# Fitting a minibinder to a RuvC surface

How does a small helical protein grip a surface that is partly greasy helix and partly charged loop? Nonpolar side chains need shelter from water, while polar groups need partners worth giving up water for. Our target is the crossover junction endodeoxyribonuclease RuvC from Candidatus Staskawiczbacteria. All structures here are models, and every verdict on binding is a prediction drawn from them, never a measurement.

Target sequence: MIIIGIDPGIAITGYGIISTKKAKHLRQDRNEKPKVIDFGCIITNKSDSMGERLKIIHQQVNILIEKHKPDVVSIESLYFFKNLKTAIPVSQAKGVILLSAAKSNISICEFTPLQVKMTVVGFGKAEKRQVQEMTKQLLDLSSFNLKEKNRKKDDAFDALGIALCAFLKDFTL

Starting binder, 67 residues: MSKEYKKELKEIKEKIKKYKKQGDKEKVLFYFLVFFLRKMFNAKTDKEYEKYRKEFLKIRKKLRELQ

Folding the sequences together gives this model.
Amino acid sequence: MIIIGIDPGIAITGYGIISTKKAKHLRQDRNEKPKVIDFGCIITNKSDSMGERLKIIHQQVNILIEKHKPDVVSIESLYFFKNLKTAIPVSQAKGVILLSAAKSNISICEFTPLQVKMTVVGFGKAEKRQVQEMTKQLLDLSSFNLKEKNRKKDDAFDALGIALCAFLKDFTL
Amino acid sequence: MSKEYKKELKEIKEKIKKYKKQGDKEKVLFYFLVFFLRKMFNAKTDKEYEKYRKEFLKIRKKLRELQ
């Protein structure tokens, strides 16, 4: 099963792609974690029109879908009470991403920031750093040197946590 | 692999000591959660795995109770 996690944003959209077997097996293979296939960011230019920025996001998400043939798109839901000024651009970016998934008949899972914390860490007041730490522990990142990743990769790594939520929602450790 | 695993466990234990000294109960529980998760994934027998899984679930329940 291939899952694409998406952390939507107009300037920076994080994406993370994980591969997992049919069911997580805890009895026979203790080292079988979902494998990270890739993770990165879609970056748009502030000097471009909103339409051009949304077009880039749509095009890049379509490329990811074509390349990886995901079974599920896992996307973070808006938390409207946190920041009204960013809510509209993020909703527009999310809408374009949802359209790309729908056009390819891909199932969508949505998670609020609270649901990500509860699913990944098990604690609703978990800090972002704690979510990132648990994400690191629950994924097979052996193909990547995390020390060489720059700080812009935080959005990409957060998208891996969102992908992990789709895996964990039907799974109990 | 064994050398990296031992280094990771040592770093986790150091974080537990740090946050115990600071009286930060939430972070102490969080790093115990990470510790037992690492023990689960490195378990060599089913009995050892279930032992650490039970501890992991107990810690996760305590974290949820702090909400």

Each mutant is built from and compared with the reference, the best design so far.

## The target's tail and the binder's middle helix

We begin with R53Y. Binder Arg53, on helix 3, lies against Leu173, the last residue of the target chain, and hydrogen-bonds to its backbone. With R53Y in place, predicted binding is weaker than for the reference. The tyrosine only grazes target Phe171, and binder Phe56 also loses Leu173. A rigid ring probably cannot replace arginine's flexible reach, so Arg53 stays.

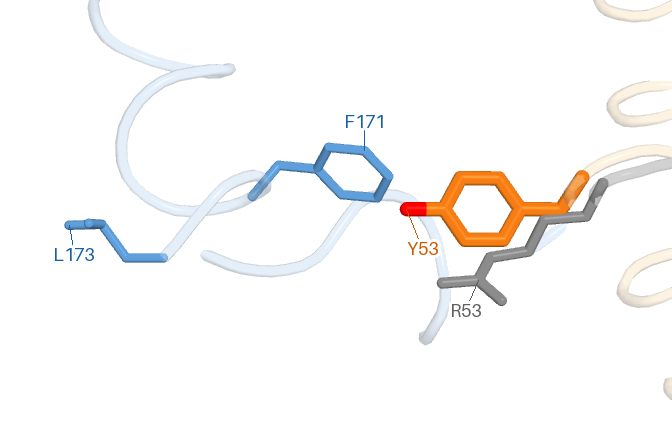
R53Y near target Phe171 and Leu173, with the old side chain gray, the new one orange and target residues blue. Throughout, dashed lines are the polar contacts of just the one model drawn; the text goes by what most predictions agree on, which may be fewer bonds.

Y31F removes a hydroxyl from a helix 2 residue with no steady target contact. The takeaway is that predicted binding holds steady. Phenylalanine finds no partner either, and although binder Gln67 gains a backbone hydrogen bond to target Lys125, the mutation is not kept.

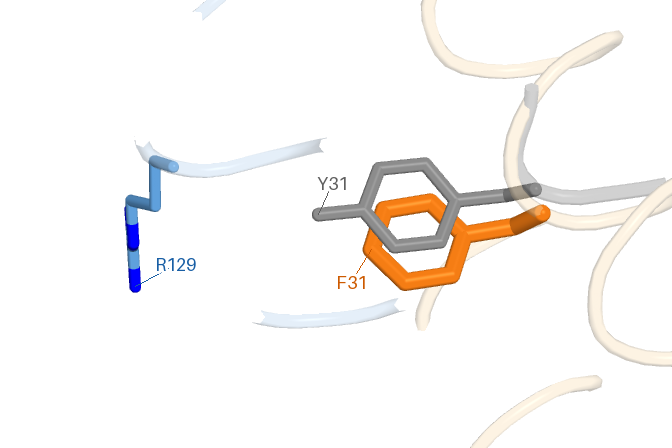
Y31F beside target Arg129.

L57R replaces a helix 3 leucine that just brushes target Leu173. Here the model flags a large affinity gain. Arg57 hydrogen-bonds to the Leu173 backbone, and binder Arg53 gains a bond to the backbone of target Thr172. A long, positive hydrogen-bond donor plausibly suits the exposed oxygens at a chain end. This mutant becomes the reference.

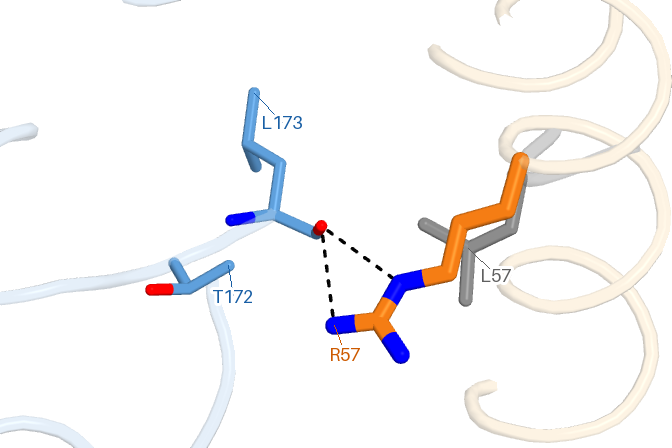
L57R beside target Thr172 and Leu173.

R57E reverses the charge of the residue now bonded to target Leu173. Think of it as a large downgrade to predicted binding. Glutamate makes no steady contact and binder Arg53 loses target Thr172, while new contacts from binder Met40 and Ala43 do not compensate. A carboxylate cannot donate to backbone oxygens, which supports our reading of Arg57.

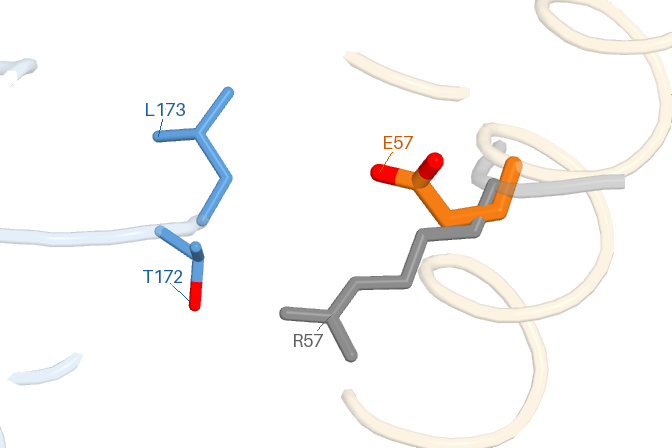
R57E beside target Thr172 and Leu173.

## Helix 2 and the target's helical face

E26Q neutralizes a binder glutamate that rests on target Phe123, close to the like charge of target Glu127. When introduced, it improves predicted binding. Gln26 keeps Phe123 and adds a hydrogen bond to target Gln130. The amide probably relieves repulsion while preserving the shape, and we carry it forward.

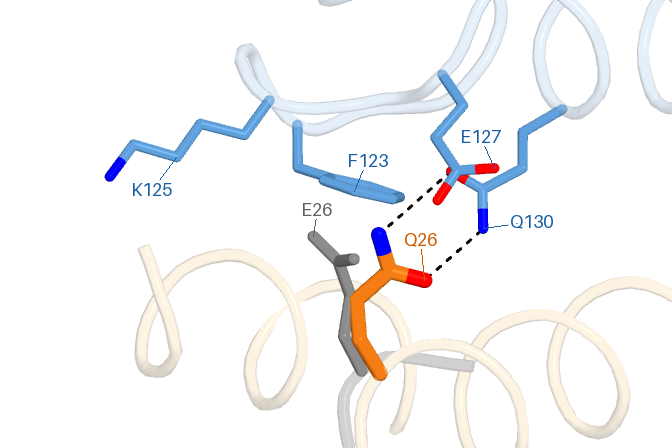
E26Q among target Phe123, Lys125, Glu127 and Gln130.

The next mutant combines Q22K, Q26K, L37K and R64E. Binder Gln22 has no steady partner, Gln26 holds target Phe123 and Gln130, Leu37 covers target Met134 and Leu138, and Arg64 engages target Gly122 and Phe123. With these in place, predicted binding is weaker. The pose shifts and new salt bridges appear, including binder Lys26 to target Glu127, but the bonds to target Gln130, Gly122 and Thr172 disappear. Placing Lys37 against nonpolar residues may also be costly, even with its new bonds to the target backbone. The reference stands.

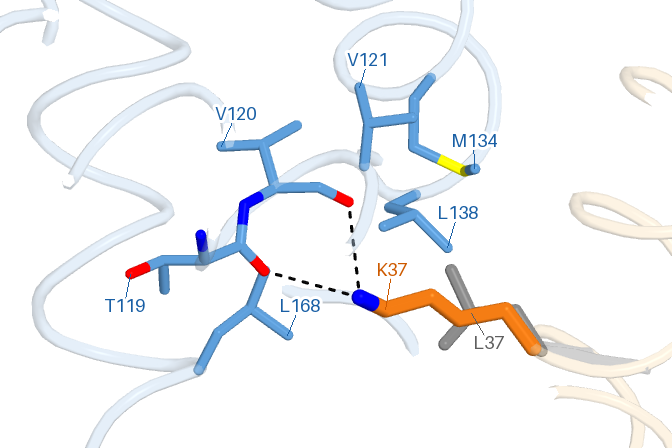
L37K near target Thr119, Val120, Met134 and Leu138, with the old binder laid onto the new pose.

V34I enlarges a binder valine that touches target Gln137. The takeaway is essentially unchanged predicted binding. Isoleucine also reaches target Met134, but binder Phe30, Leu37 and Phe56 lose that methionine. The contact seems merely to change hands, and Val34 stays for now.

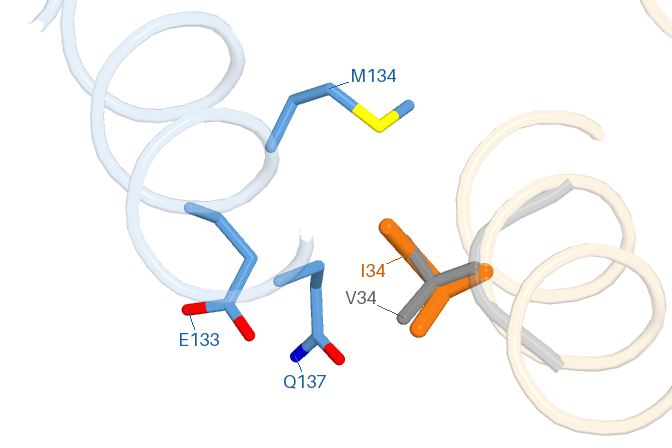
V34I against target Glu133, Met134 and Gln137.

Now take F30I, K44T, L63N and Q67M together. Binder Phe30 nestles among target Val121, Gln130, Glu133 and Met134. Binder Lys44 has no steady contact, Leu63 leans on target Phe123, and Gln67 bonds to the target backbone at Gly124 and Lys125. The model flags a large affinity loss and cannot place the binder reliably. Lost nonpolar packing at positions 30 and 63 is a plausible cause, though neither is isolated. We discard this mutant.

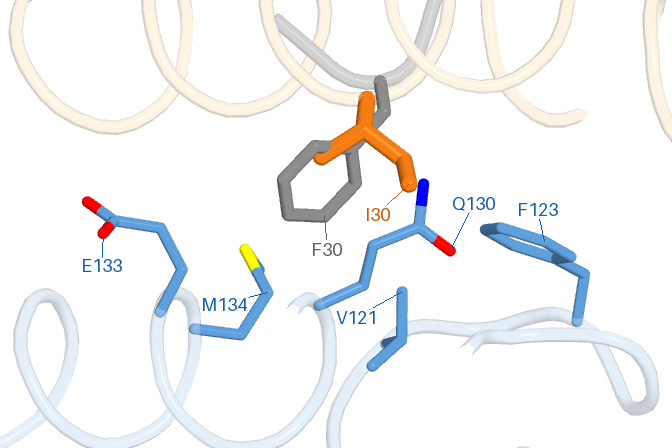
F30I near target Val121, Gln130, Glu133 and Met134, with the mutant laid onto the earlier design's pose.

## The flank near target Arg30 and Lys33

Consider L33I, F41S, Y49F and R60I. Binder Leu33 touches target Met134, Phe41 touches target Lys33 and Leu138, and Tyr49 touches target Arg30. Binder Arg60 rests on target Gly122 and bonds to the Leu173 backbone. Think of this set as a severe downgrade in predicted binding. No trustworthy pose emerges. Isoleucine cannot supply Arg60's hydrogen bond, but the other mutations may contribute, and none is kept.

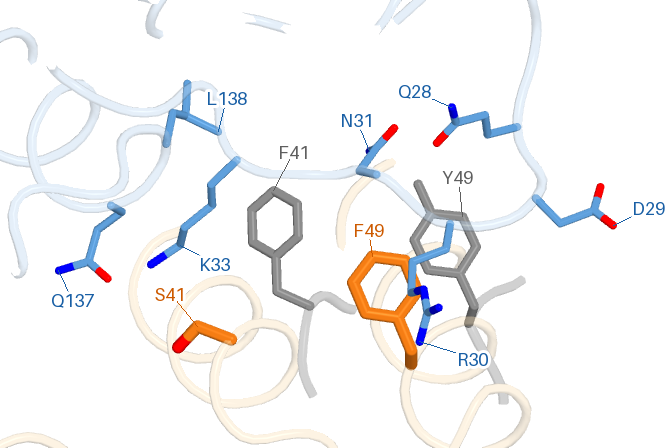
F41S and Y49F near target Arg30, Asn31, Lys33 and Leu138.

L33V, F41A, K44L and R64L revisit binder Leu33 (on target Met134), Phe41 (on target Lys33 and Leu138), the unpartnered Lys44, and Arg64 (on target Gly122 and Phe123). Together they impair predicted binding. Val33 keeps its contact and the Leu44 backbone bonds to target Arg30, but Ala41 reaches nothing steadily and Leu64 loses the Gly122 bond. Binder Arg60 also trades its partners for target Thr119. The losses apparently outweigh the gains, so the reference stands.

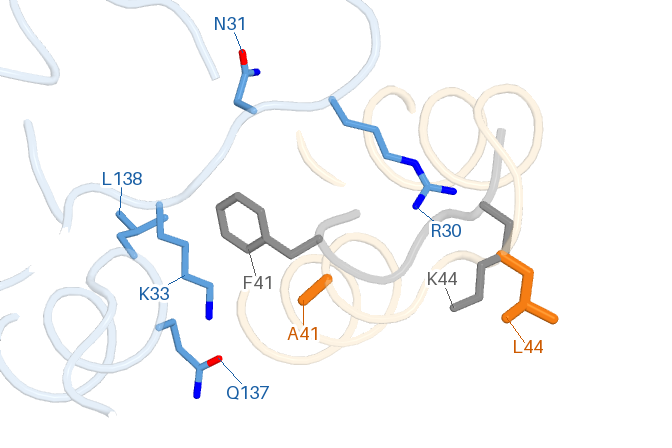
F41A and K44L near target Arg30, Lys33, Gln137 and Leu138.

## Positions away from the contact surface

F32Y adds a hydroxyl to a binder residue with no steady target contact. With it in place, predicted binding is about the same. Tyrosine is equally remote from the target, and we retain Phe32.

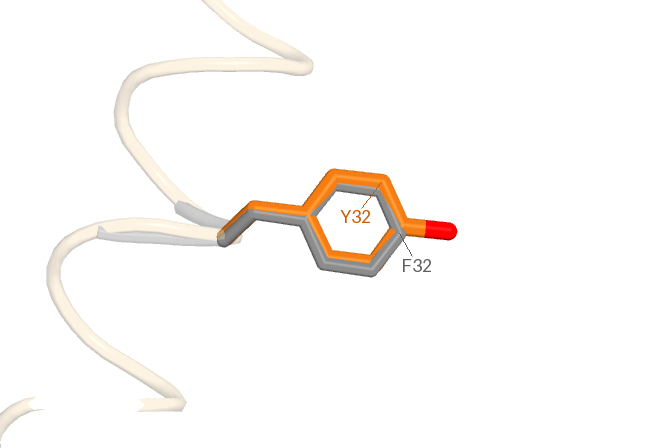
F32Y, with no target residue close enough to draw.

K51A trims an unpartnered lysine on helix 3. The takeaway is that predicted binding holds steady. Alanine makes no contact, and binder Phe56 slips off target Met134 without evident cost. Lys51 stays.

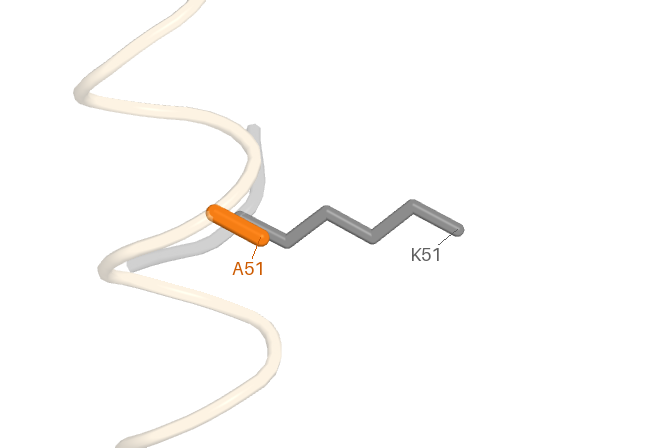
K51A, with no target residue close enough to draw.

## The Gly122–Lys125 loop and the wider rim

Next come Q26K, R38Q, R60L and R64N. Binder Gln26 holds target Phe123 and Gln130, Arg38 sits near the like charge of target Lys33, and Arg60 and Arg64 bond to the target backbone at Leu173 and Gly122, respectively. The model flags a large affinity loss. Asn64 preserves its predecessor's contacts and Gln38 bonds to target Gln137. However, Lys26 has no steady partner, Leu60 loses the Leu173 bond, and binder Arg53 releases target Thr172. These losses likely explain the result, and the set is dropped.

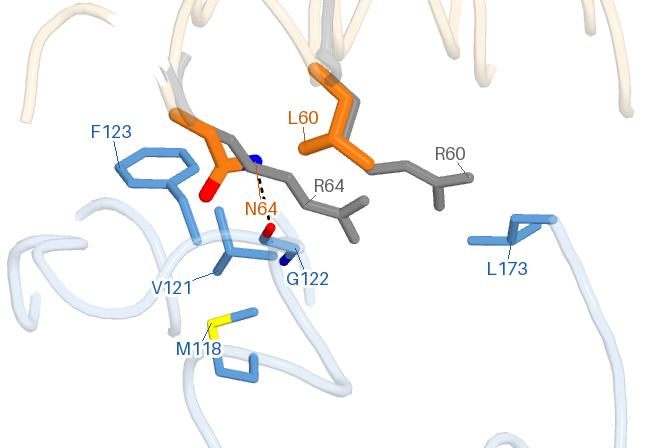
R64N and R60L near target Gly122, Phe123 and Leu173.

Another mutant combines Q26N, F35K, R57K and Q67E. Binder Gln26 again starts on target Phe123 and Gln130, Phe35 has no steady partner, Arg57 bonds to target Leu173, and Gln67 to target Gly124 and Lys125. Think of it as a downgrade to predicted binding. Glu67 keeps the loop bonds, but Asn26 retains only Gln130 and Lys57 merely skims Leu173. Positive charge alone seems a poor substitute for arginine's geometry, although this mutant does not isolate that effect. We keep the reference.

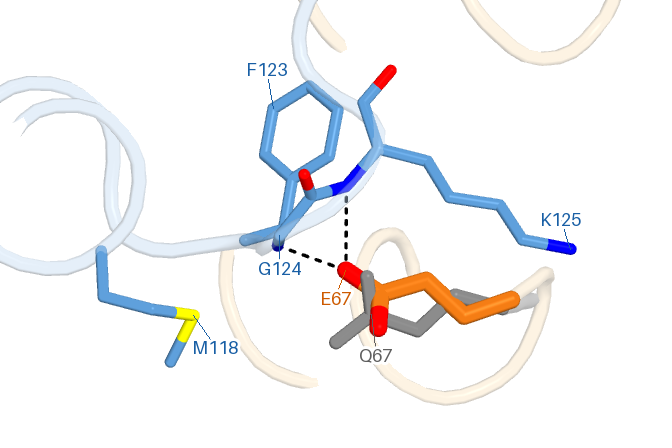
Q67E beside target Phe123, Gly124 and Lys125.

Now combine V28E, V34I, F41Q and Q67D. Binder Val28 has no steady contact, Val34 touches target Gln137, Phe41 touches target Lys33 and Leu138, and Gln67 bonds to target Gly124 and Lys125. When introduced together, they improve predicted binding. Glu28 remains unpartnered, Ile34 again takes over target Met134 from its neighbors, and Gln41 bonds to the Gln137 backbone. Asp67 keeps the loop bonds and puts a negative charge near Lys125. Since V34I alone was neutral, the polar changes may be responsible, but none can be credited individually. All four enter the reference.

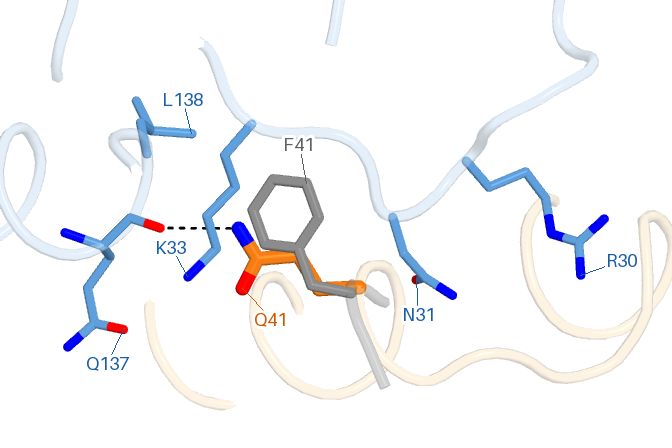
F41Q near target Lys33, Gln137 and Leu138.

L66Y enlarges a binder leucine in glancing contact with target Lys125. With it in place, predicted binding is about the same. The ring gets no better purchase, and binder Asp67 loses its packing against Lys125. Leu66 stays.

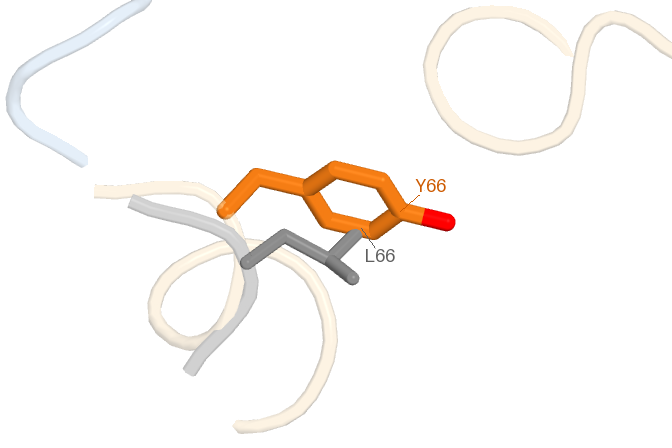
L66Y, with no target residue close enough to draw.

## Around target Val121, Phe123 and Gln137

Consider F30Y, R60E, R64V and L66K. Binder Phe30 contacts target Val121, Gln130 and Glu133, Arg60 and Arg64 bond to target Leu173 and Gly122, and Leu66 brushes target Lys125. The takeaway is that predicted binding deteriorates sharply, with no dependable pose. Removing both arginines is a likely cause, and the added hydroxyl may fit poorly. The set is discarded.

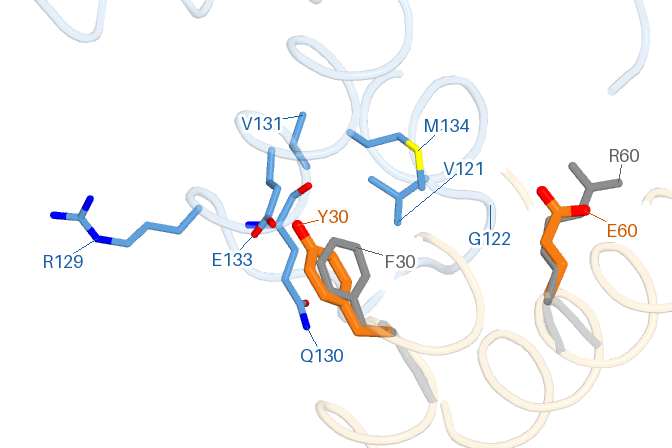
F30Y and R60E near target Val121, Gly122, Gln130 and Glu133, with the mutant laid onto the earlier design's pose.

F30L, E50D, L63D and D67K alter the same binder phenylalanine, the unpartnered Glu50, Leu63 on target Phe123, and Asp67 on target Gly124 and Lys125. The model flags a large affinity loss, and the binder's placement is again uncertain. A smaller residue at 30, a charge against Phe123 and a lysine near Lys125 could each hurt. None is carried forward.

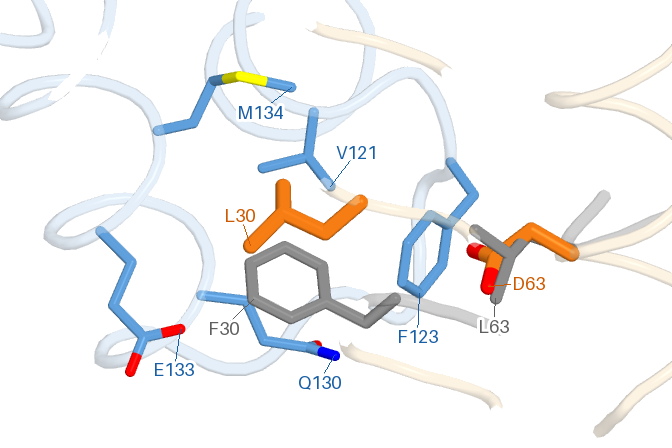
F30L and L63D near target Val121, Phe123, Gln130 and Met134.

R38Q, on its own, removes the binder's positive charge near target Lys33. Think of it as neutral for predicted binding. Gln38 bonds to target Gln137 and binder Gln41 gains contact with Lys33, yet these favorable-looking contacts do not explain the flat result. Arg38 stays.

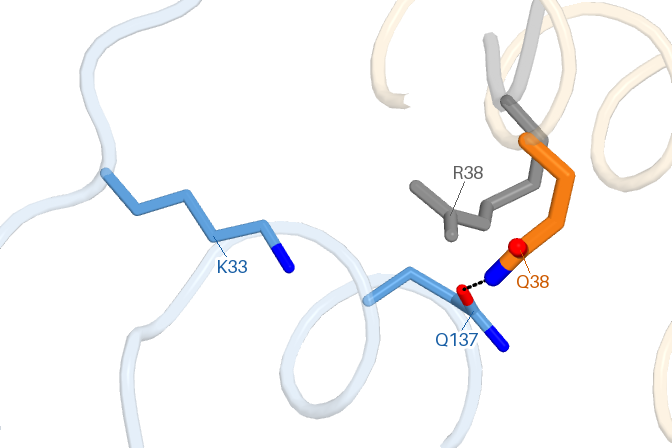
R38Q near target Lys33 and Gln137.

## What this target wants

The best design carries E26Q, V28E, V34I, F41Q, L57R and Q67D. It is predicted to bind far better than the starting binder, with a confidently modelled interface.

Final sequence: MSKEYKKELKEIKEKIKKYKKQGDKQKELFYFLIFFLRKMQNAKTDKEYEKYRKEFRKIRKKLRELD

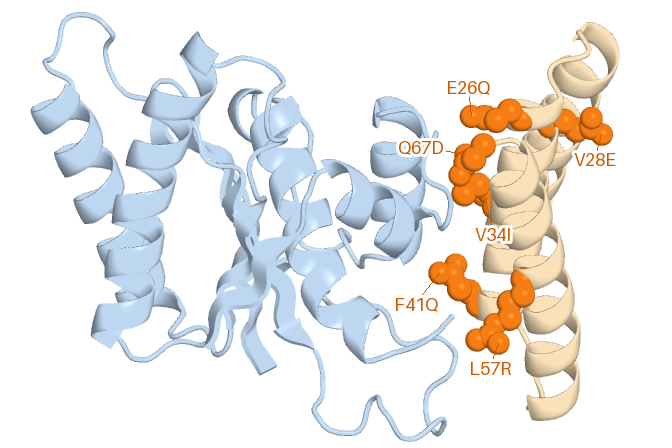
The final complex, with the target pale blue, the binder pale orange and side chains that differ from the start as orange spheres.

The predictions favor arginines on helix 3 that donate hydrogen bonds to exposed target backbone. Binder Arg53, Arg57 and Arg60 hold the Thr172–Leu173 tail, and Arg64 holds Gly122. Single mutations support positions 53 and 57, while the evidence for 60 and 64 comes from combinations.

They also favor nonpolar packing, with binder Phe30 against target Val121, binder Leu33, Ile34 and Leu37 over target Met134 and Leu138, and binder Leu63 on target Phe123. Every mutant that replaces Phe30 lacks a reliable pose, though each carries other changes too.

At the rim, the models prefer neutral glutamine at binder position 26 and accommodate Gln41 and Asp67 as backbone partners, while binder Asp46 and Tyr49 meet target Arg30. They argue against acids at 26 and 57, against giving up the helix 3 arginines, and tentatively against charges on the nonpolar patch. Single changes at positions without steady target contact are predicted to do little unless, as at 57, the new side chain can reach a partner.